Our target is the DNA-binding protein H-NS-like C-terminal domain-containing protein from Chromatiales, or possibly one domain of it.

Target sequence: MSQFDVKNLSADELKKLVNDAEQALRERSKQRVMELRREAEALANELNTSVADIFGLEKGSKQAGKKLPAKYMNPANPSQTWSGRGKRPNWLVDELNKGKKLEDFRI

Starting antibody Fv, with heavy chain (HC) and light chain (LC) each numbered sequentially: VH: EVQLVQSGAEVKKPGESLKISCKGSGYSFAKYLIGWVRQMPGKGLEWMGIIFPLNSIIRYSPSFQGQVTISADKSISTAYLQWSSLKASDTAMYYCARLQYIGEVYVSDIWGQGTMVTVSS VL: DIQMTQSPSTLSASVGDRVTITCRASQSISKNLAWYQQRPGKAPKLLIYKASILASGVPSRFSGSGSGTEFTLTISSLQPDDFATYYCQHFYFAGLRATFGQGTKVEIK

Computed backbone of the complex, before any changes:
């Protein structure tokens, strides 16, 4: 992969490439707000300036963890979600202990 | 006071793009689901889709999937409804509504005033 | 998807009349049904949720009943402000989407 020349792509192929790249970035976890803030942070770092207002968020462009799409959501607090993978979050365990069923939270 | 204020009426031609807005105030905007509803002239209400602004969870009704784009910018408390290429059949009133979870159901408790979109040659 | 069917589509009534509107779901939705009022030229307004619970600020002349597939909205004594179109609605959590009935227009005779 010694060179990648986007000028050899049609307009439709270029649009698809951009869309596919954007989709991949969204699915890496961390929200779109993190993408915009990371661009600002990266630019600030490149210019060797302070990023205290951004720096406290996430350092993990590649160190940012991936975030899988939510499959489950707490209807009483939609910020509480779960991808369905890994350890069940505490909010879900608490609801299941109250007698709710996993399917009650599937969106 | 809690309210949703929508952008003004639009007159467009087929094939043009359009993005209309719904700005929330008086409450923690990002923490509530926002739904979009279409009402064609003289017709009933149709659910289009929903967004949770805090984490951008989006769901579309099947008939609107791929027809519109729902988005939000929580930093300015605004949700959006967007078309890449309008059709004459998109002529309608569009409402946004906040969903409230109460009594173990979701209801649309606050509605925007509506945005009339007219698409004609 | 669940279909919501209202009847009648239009009704004419006088101030003081008792008005009843029905909504039928194509399958059981338990009590997960809401009613909305839309006055001419205005946005919809929540009247009733969970089939029978009045939303805040809604006059007591409005009532709702039903469960499963059959639901009614009743206005015990029609007032001039009640000239509007009424919609029933069911919200699906498992898709984060809703379905409305086609609406019932209440006209002052």
């Amino acid at each position: 992969m010694s060179q990648f020349d986007v000028k050899n792509l049609s307009a439709d192929e270029l649009k698809k490439l951009v869309n596919d790249a954007e989709q991949a970035l969204r699915e890496r976890s961390k929200q779109r707000v993190m993408e915009l803030r990371r661009e600002a942070e990266a630019l600030a770092n490149e210019l060797n300036t302070s990023v205290a207002d951004i720096f406290g968020l996430e350092k993990g462009s590649k160190q940012a963890g991936k975030k899988l799409p939510a499959k489950y959501m707490n209807p009483a607090n939609p910020s509480q979600t779960w991808s369905g993978r890994g350890k069940r979050p505490n909010w879900l365990v608490d609801e299941l202990n109250k007698g709710k069923k996993l399917e009650d939270f599937r969106i | 006071e809690v309210q949703l204020v929508q952008s003004g009426a639009e007159v467009k031609k087929p094939g043009e793009s359009l993005k209309i807005s719904c700005k929330g105030s008086g409450y923690s905007f990002a923490k509530y689901l926002i739904g979009w509803v279409r009402q064609m002239p003289g017709k009933g209400l149709e659910w289009m889709g929903i967004i949770f602004p805090l984490n951008s969870i989006i769901r579309y009704s099947p008939s609107f999937q791929g027809q519109v784009t729902i988005s939000a910018d929580k930093s300015i408390s605004t949700a959006y409804l967007q078309w890449s290429s309008l059709k004459a059949s998109d002529t309608a009133m569009y409402y946004c509504a906040r969903l409230q979870y109460i009594g173990e159901v979701y209801v649309s408790d606050i509605w925007g005033q509506g945005t009339m979109v007219t698409v004609s040659s | 998807d669940i279909q919501m069917t209202q009847s009648p589509s239009t009704l004419s009534a006088s101030v003081g009349d008792r008005v009843t509107i029905t909504c039928r779901a194509s399958q059981s939705i338990s009590k997960n049904l809401a009613w909305y009022q839309q006055r001419p030229g205005k946005a919809p307004k929540l009247l009733i949720y969970k089939a029978s619970i009045l939303a805040s600020g809604v006059p007591s002349r409005f009532s709702g009943s039903g469960s499963g597939t059959e639901f009614t909205l009743t206005i015990s004594s029609l007032q001039p402000d009640d000239f509007a179109t009424y919609y029933c609605q069911h919200f699906y959590f498992a898709g984060l989407r809703a379905t409305f009935g086609q609406g019932t227009k209440v006209e002052i005779k």

All the structures and binding effects here come from computation, and none has been measured.

We begin by changing HC phenylalanine 52 to methionine and HC glutamate 104 to aspartate. The phenylalanine, in CDR-H2, lies against the target's Pro78 and Ser79, while the glutamate, in CDR-H3, only grazes its Lys100. Upon these mutations, the complex is predicted to form about as readily. HC Met52 covers the same two residues, HC Asp104 has no lasting contact, and a few contacts change elsewhere. A flexible hydrophobic side chain can apparently stand in for the ring here. Our starting design remains the parent, the best so far, on which we build.

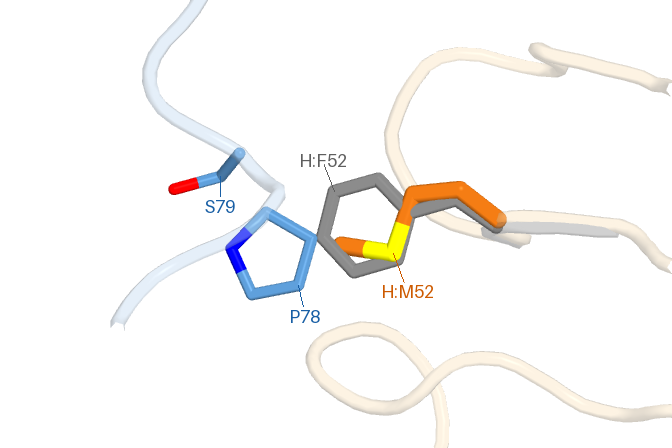
HC phenylalanine 52 to methionine beside target Pro78 and Ser79, with the old side chain in gray, the new in orange and target residues in blue. Throughout, dashed lines are the polar contacts of just the one model drawn; the text follows the consensus of the predictions, so the two can differ.

Now we pair HC phenylalanine 52 to methionine with LC phenylalanine 93 to serine. This second phenylalanine, in CDR-L3, touches the target's Met73, Pro75 and the stretch from Asp104 to Ile107. For binding, the pair is predicted to be severely detrimental. The complex no longer has a reliable modelled arrangement. Since the methionine was tolerated before, suspicion falls on the serine, which is small and polar where a broad hydrophobic ring used to be. We keep neither.

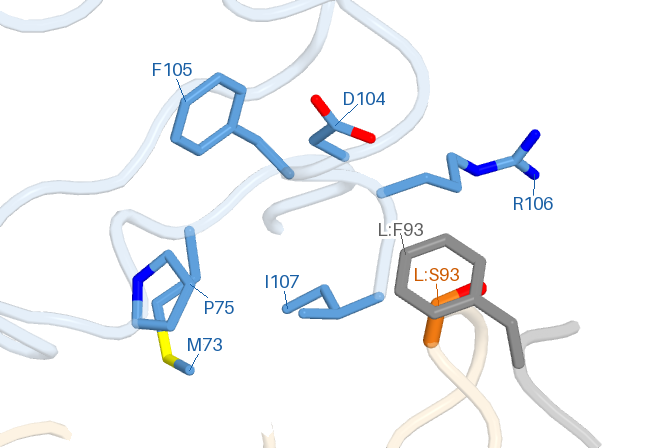
LC phenylalanine 93 to serine, with target Met73, Pro75 and Asp104 to Ile107.

Next comes HC leucine 33 to phenylalanine, in CDR-H1, where the leucine just brushes the target's Met73. Judged against the parent, this design's predicted hold is firmer. The ring rests on both Met73 and Pro78 of the target. Nearby, HC Asn55 gains a hydrogen bond to the backbone of target Pro78, and HC Ile57 moves from target Ile107 to Met73. Methionine and proline both make good partners for an aromatic ring, so the larger side chain probably fills space that leucine left open. This is our new parent.

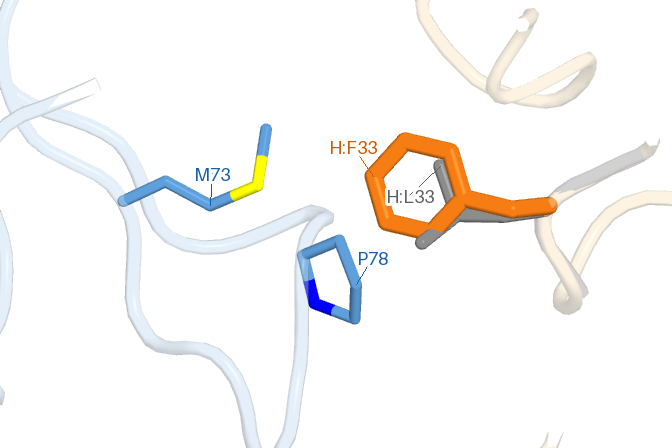
HC leucine 33 to phenylalanine, with target Met73 and Pro78.

Take HC leucine 54 to glutamate, together with LC asparagine 32 to threonine. The leucine, in CDR-H2, hardly reaches the target's Ser79, and the asparagine, in CDR-L1, has no consistent contact. If the binder undergoes both mutations, its complex is expected to form about as readily. HC Glu54 hydrogen-bonds to target Ser79, and LC Thr32 stays out of contact. An exposed hydrogen bond may gain little because water could satisfy the same groups. The parent stands.

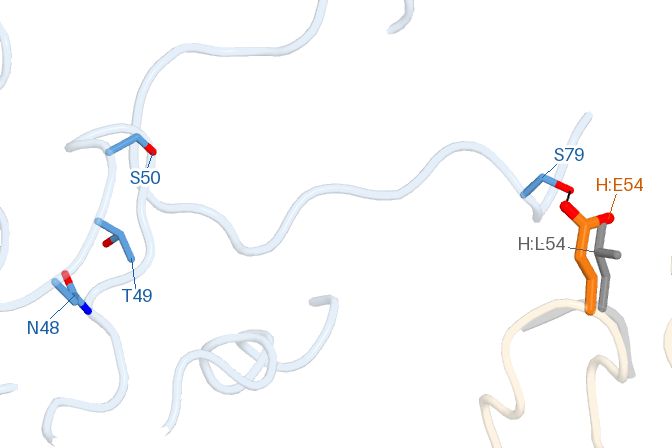
HC leucine 54 to glutamate, with target Asn48, Thr49, Ser50 and Ser79.

At the same position we try HC leucine 54 to isoleucine, along with HC tyrosine 106 to histidine. That CDR-H3 tyrosine lies on the target's Pro75 and hydrogen-bonds to its backbone. This form of the binder is predicted to grip about as tightly. The binder shifts, HC Ile54 meets target Ser79, and HC His106 preserves both interactions with Pro75. Histidine also offers a flat ring and a hydrogen-bond donor, which may be all this site needs. We stay with the parent.

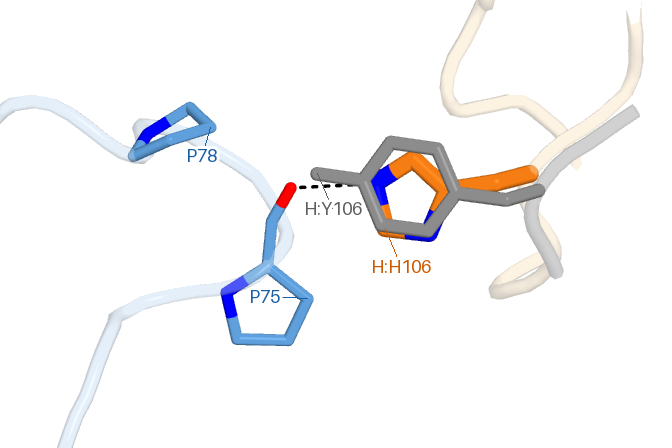
HC tyrosine 106 to histidine, with target Pro75 and Pro78.

Consider LC phenylalanine 93 to leucine on its own. In this parent, the ring touches the target's Met73, Pro75, Phe105 and Ile107. Upon this mutation, the modelled complex forms roughly as readily. Leucine keeps all those partners except Met73. Meanwhile HC Ile57 regains target Ile107, and the backbones of HC Phe29 and Ala30 bond to target Asn48. So a sizeable hydrophobic side chain seems adequate without being aromatic, though those other contacts may compensate. The parent keeps its phenylalanine.

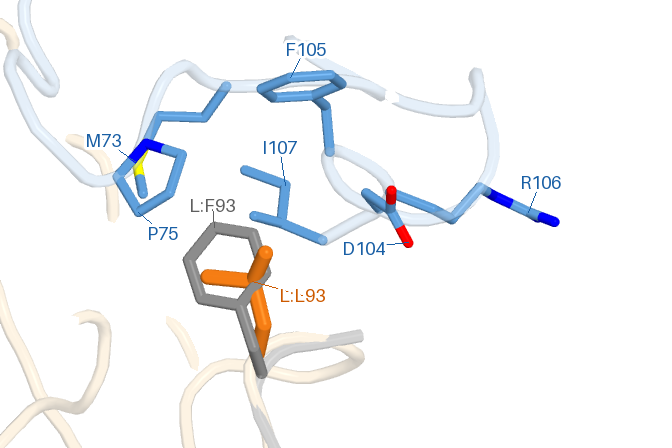
LC phenylalanine 93 to leucine, with target Met73, Pro75 and Asp104 to Ile107.

Now we combine LC phenylalanine 93 to lysine, on that same patch, with HC lysine 31 to phenylalanine, at a CDR-H1 position with no stable contact. For predicted binding, the combination is strongly detrimental. The binder repositions, and LC Lys93 retains only target Pro75. HC Phe31 finds the target's Glu39 and Ala42, and HC Ser28 and Leu54 pick up contacts there too. These evidently cannot offset the loss, which plausibly comes from putting a charge on a hydrophobic patch, though we cannot separate the two mutations. Both are dropped.

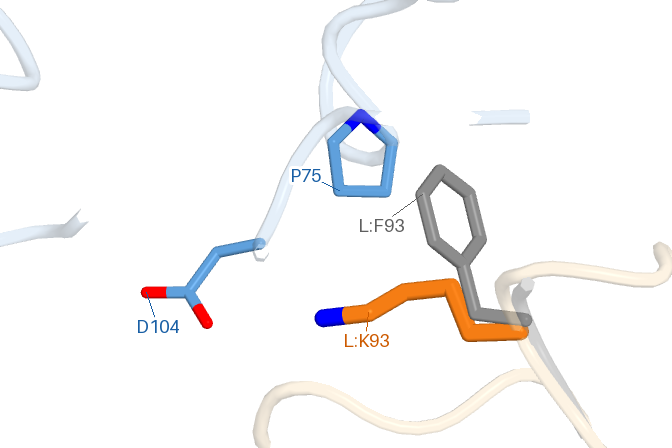
LC phenylalanine 93 to lysine, with target Pro75 and Asp104.

The next design takes HC lysine 31 to arginine and LC leucine 96 to alanine. The lysine has no regular partner, and the leucine, in CDR-L3, rests on the target's Ile107. Compared with the parent's, the computed hold is much looser. In a shifted arrangement, HC Arg31 only skims the target's Arg38, Glu39, Ala42 and Ser79. LC Ala96 loses target Ile107, which HC Arg59 now touches. Alanine is probably too short to cover that isoleucine, but both designs that replace HC Lys31 fare badly, so that change may contribute too. We keep the parent.

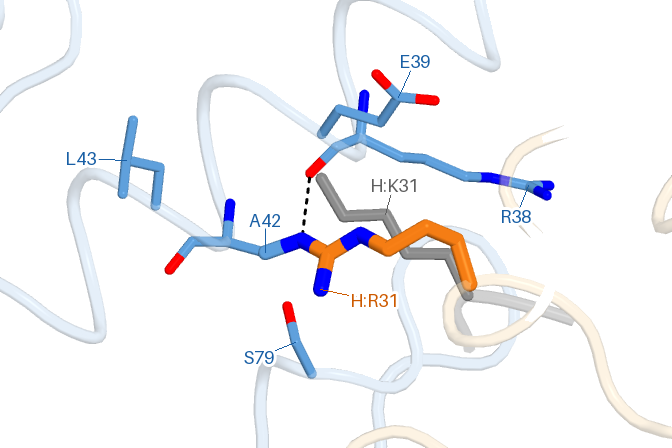
HC lysine 31 to arginine, with target Arg38, Glu39, Ala42, Leu43 and Ser79.

We turn to HC tyrosine 101 to serine, in CDR-H3, where the ring lies across the target's Pro75 and Ala76. With this mutation, the complex is expected to form less readily. Serine makes a hydrogen bond to the backbone of target Pro75 but gives up the packing on both residues. One small polar contact seems a poor exchange for covering that nonpolar surface. The tyrosine stays.

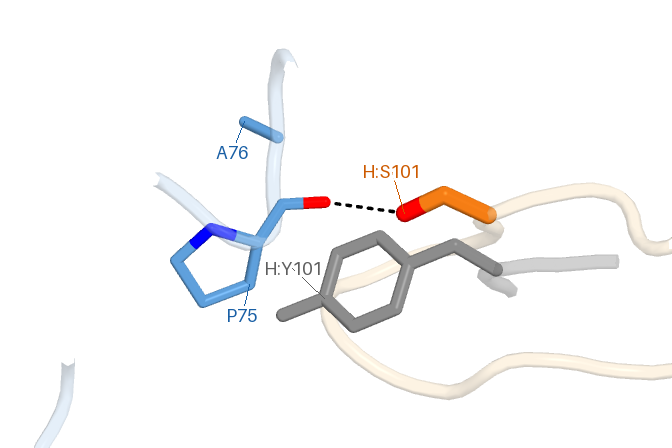
HC tyrosine 101 to serine, with target Pro75 and Ala76.

In CDR-L3, we change LC tyrosine 92 to lysine and LC alanine 94 to arginine. The tyrosine makes no persistent contact, and the alanine lightly touches the target's Arg106 and Ile107. This form is predicted to grip the target more tightly. LC Lys92 remains out of contact, while LC Arg94 lies against target Arg106 despite their shared positive charge. LC Phe93 also reaches that arginine, and HC Ile57 returns to target Ile107. Arginines can stack through their flat ends, so added packing may outweigh repulsion, although an indirect effect of the lysine is possible. Both mutations enter the parent.

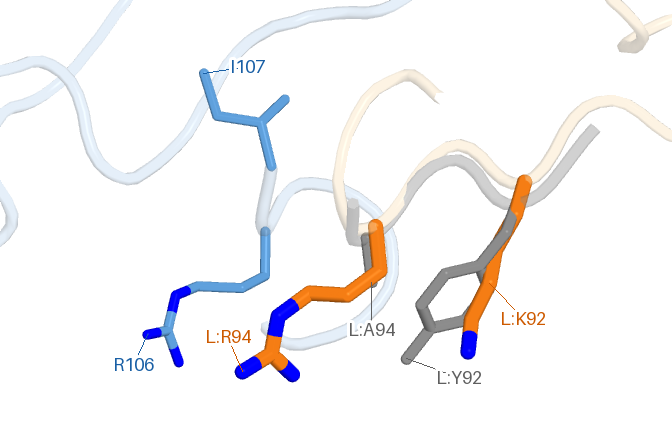
LC alanine 94 to arginine and LC tyrosine 92 to lysine, with target Arg106 and Ile107.

From there we try HC serine 28 to arginine and HC phenylalanine 52 to tyrosine. The CDR-H1 serine grazes the target's Asn45 and Asn48, and the phenylalanine still covers its Pro78 and Ser79. Upon these mutations, the complex is predicted to form about as readily. HC Arg28 leans on target Asn45 and hydrogen-bonds to the backbones of Ala44 and Asn45, while HC Tyr52 keeps the old ring's contacts. Bonds at the rim may barely repay the cost of immobilizing a long side chain. The parent is unchanged.

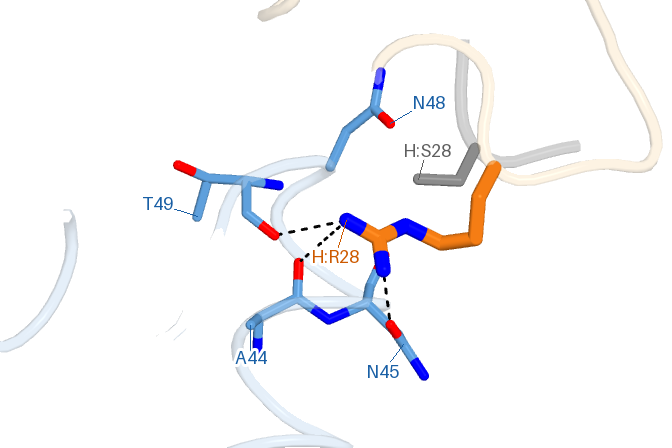
HC serine 28 to arginine, with target Ala44, Asn45, Asn48 and Thr49.

HC leucine 54 to glutamate returns, now with HC asparagine 55 to leucine. In the current parent, the leucine touches the target's Thr49 and Ser50, and the asparagine bonds to the backbone of its Pro78. For binding, this pair is predicted to be beneficial. The binder shifts and gathers around target Ser79: HC Glu54 and Lys31 hydrogen-bond to it, and HC Leu55 sits against it. The glutamate brought no gain earlier, with a different parent and companion, so it may depend on its new neighbor, or the leucine may do most of the work. We carry both forward.

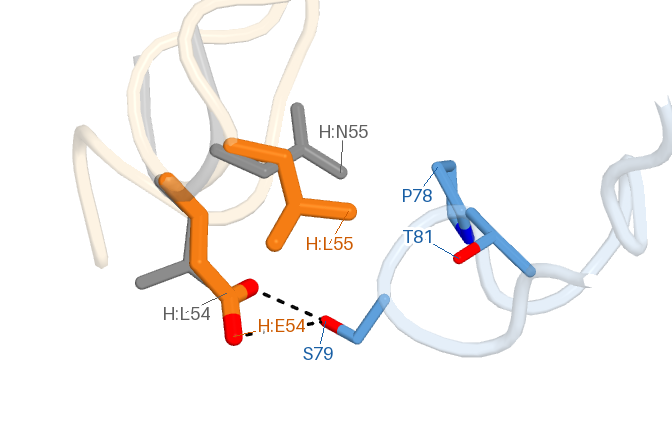
HC asparagine 55 to leucine and HC leucine 54 to glutamate, with target Pro78, Ser79 and Thr81.

Next are LC arginine 94 to tyrosine and LC leucine 96 to isoleucine, whose present side chains touch the target's Arg106 and Ile107, respectively. Judged against the parent, the predicted hold is far looser. Yet each replacement keeps its partner, and the like-charge pairing is gone. The contacts do not explain this result, and we cannot say which mutation is responsible. Neither is retained.

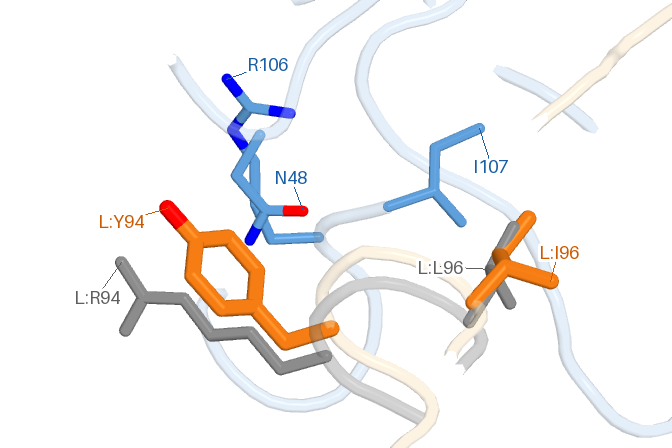
LC arginine 94 to tyrosine and LC leucine 96 to isoleucine, with target Asn48, Arg106 and Ile107.

Now we change HC serine 56 to asparagine, in CDR-H2, and HC isoleucine 102 to leucine, in CDR-H3. Neither original residue touches the target consistently. If the binder undergoes these mutations, the modelled complex forms about as readily. The binder shifts, but neither new side chain engages, as we might expect from conservative changes outside the contact surface. The parent stays.

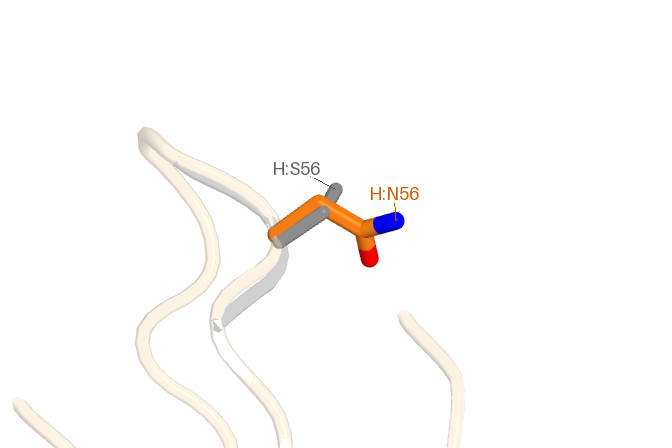
HC serine 56 to asparagine, with no target residue near enough to draw.

We revisit the light chain with LC phenylalanine 93 to valine. The ring now spans the target's Met73, Pro75, Phe105, Arg106 and Ile107. The valine form is predicted to grip less tightly. The binder moves, and valine reaches only target Pro75. Given that leucine was tolerated in an earlier parent, hydrophobicity alone seems insufficient, and the side chain also needs length. We keep phenylalanine.

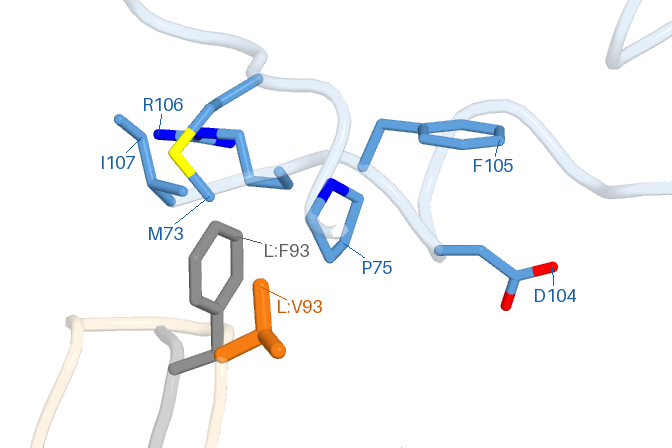
LC phenylalanine 93 to valine, with target Met73, Pro75 and Asp104 to Ile107.

Our best design therefore carries HC leucine 33 to phenylalanine, leucine 54 to glutamate and asparagine 55 to leucine, plus LC tyrosine 92 to lysine and alanine 94 to arginine. Its interface is modelled with confidence, and it is predicted to bind far better than the starting antibody.

Its sequence is: VH: EVQLVQSGAEVKKPGESLKISCKGSGYSFAKYFIGWVRQMPGKGLEWMGIIFPELSIIRYSPSFQGQVTISADKSISTAYLQWSSLKASDTAMYYCARLQYIGEVYVSDIWGQGTMVTVSS VL: DIQMTQSPSTLSASVGDRVTITCRASQSISKNLAWYQQRPGKAPKLLIYKASILASGVPSRFSGSGSGTEFTLTISSLQPDDFATYYCQHFKFRGLRATFGQGTKVEIK

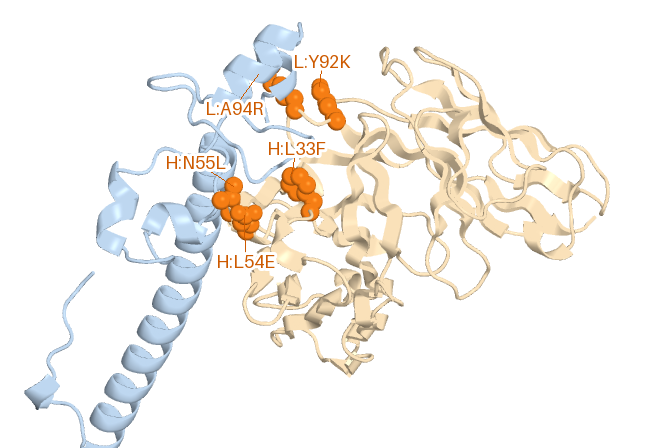
The whole final complex, with the target pale blue, the binder pale orange and side chains that differ from the start as orange spheres.

So what does this target want? The predictions favor covering its loop from Met73 to Ser79, and the nearby Phe105 to Ile107, with substantial, mostly hydrophobic side chains. LC position 93 bridges these stretches and does best with phenylalanine or leucine. HC Phe33 suits the target's Met73 and Pro78, and HC Tyr101 suits its Pro75 and Ala76. HC position 106 accepts tyrosine or histidine, each a ring that can bond to the target's Pro75 backbone, while HC position 52 accepts phenylalanine, tyrosine or methionine over Pro78 and Ser79.

Around that core, the predictions favor HC Glu54 and Leu55 together at target Ser79, with HC Lys31 left in place. They also favor LC Arg94, introduced with LC Lys92, against target Arg106, and LC Leu96 on target Ile107. They argue against short or charged residues at LC position 93, trading the ring at HC position 101 for a small polar group, and disturbing LC positions 94 and 96, where even preserved contacts can accompany a large predicted loss. Extra hydrogen bonds at the rim are no assurance of a better design.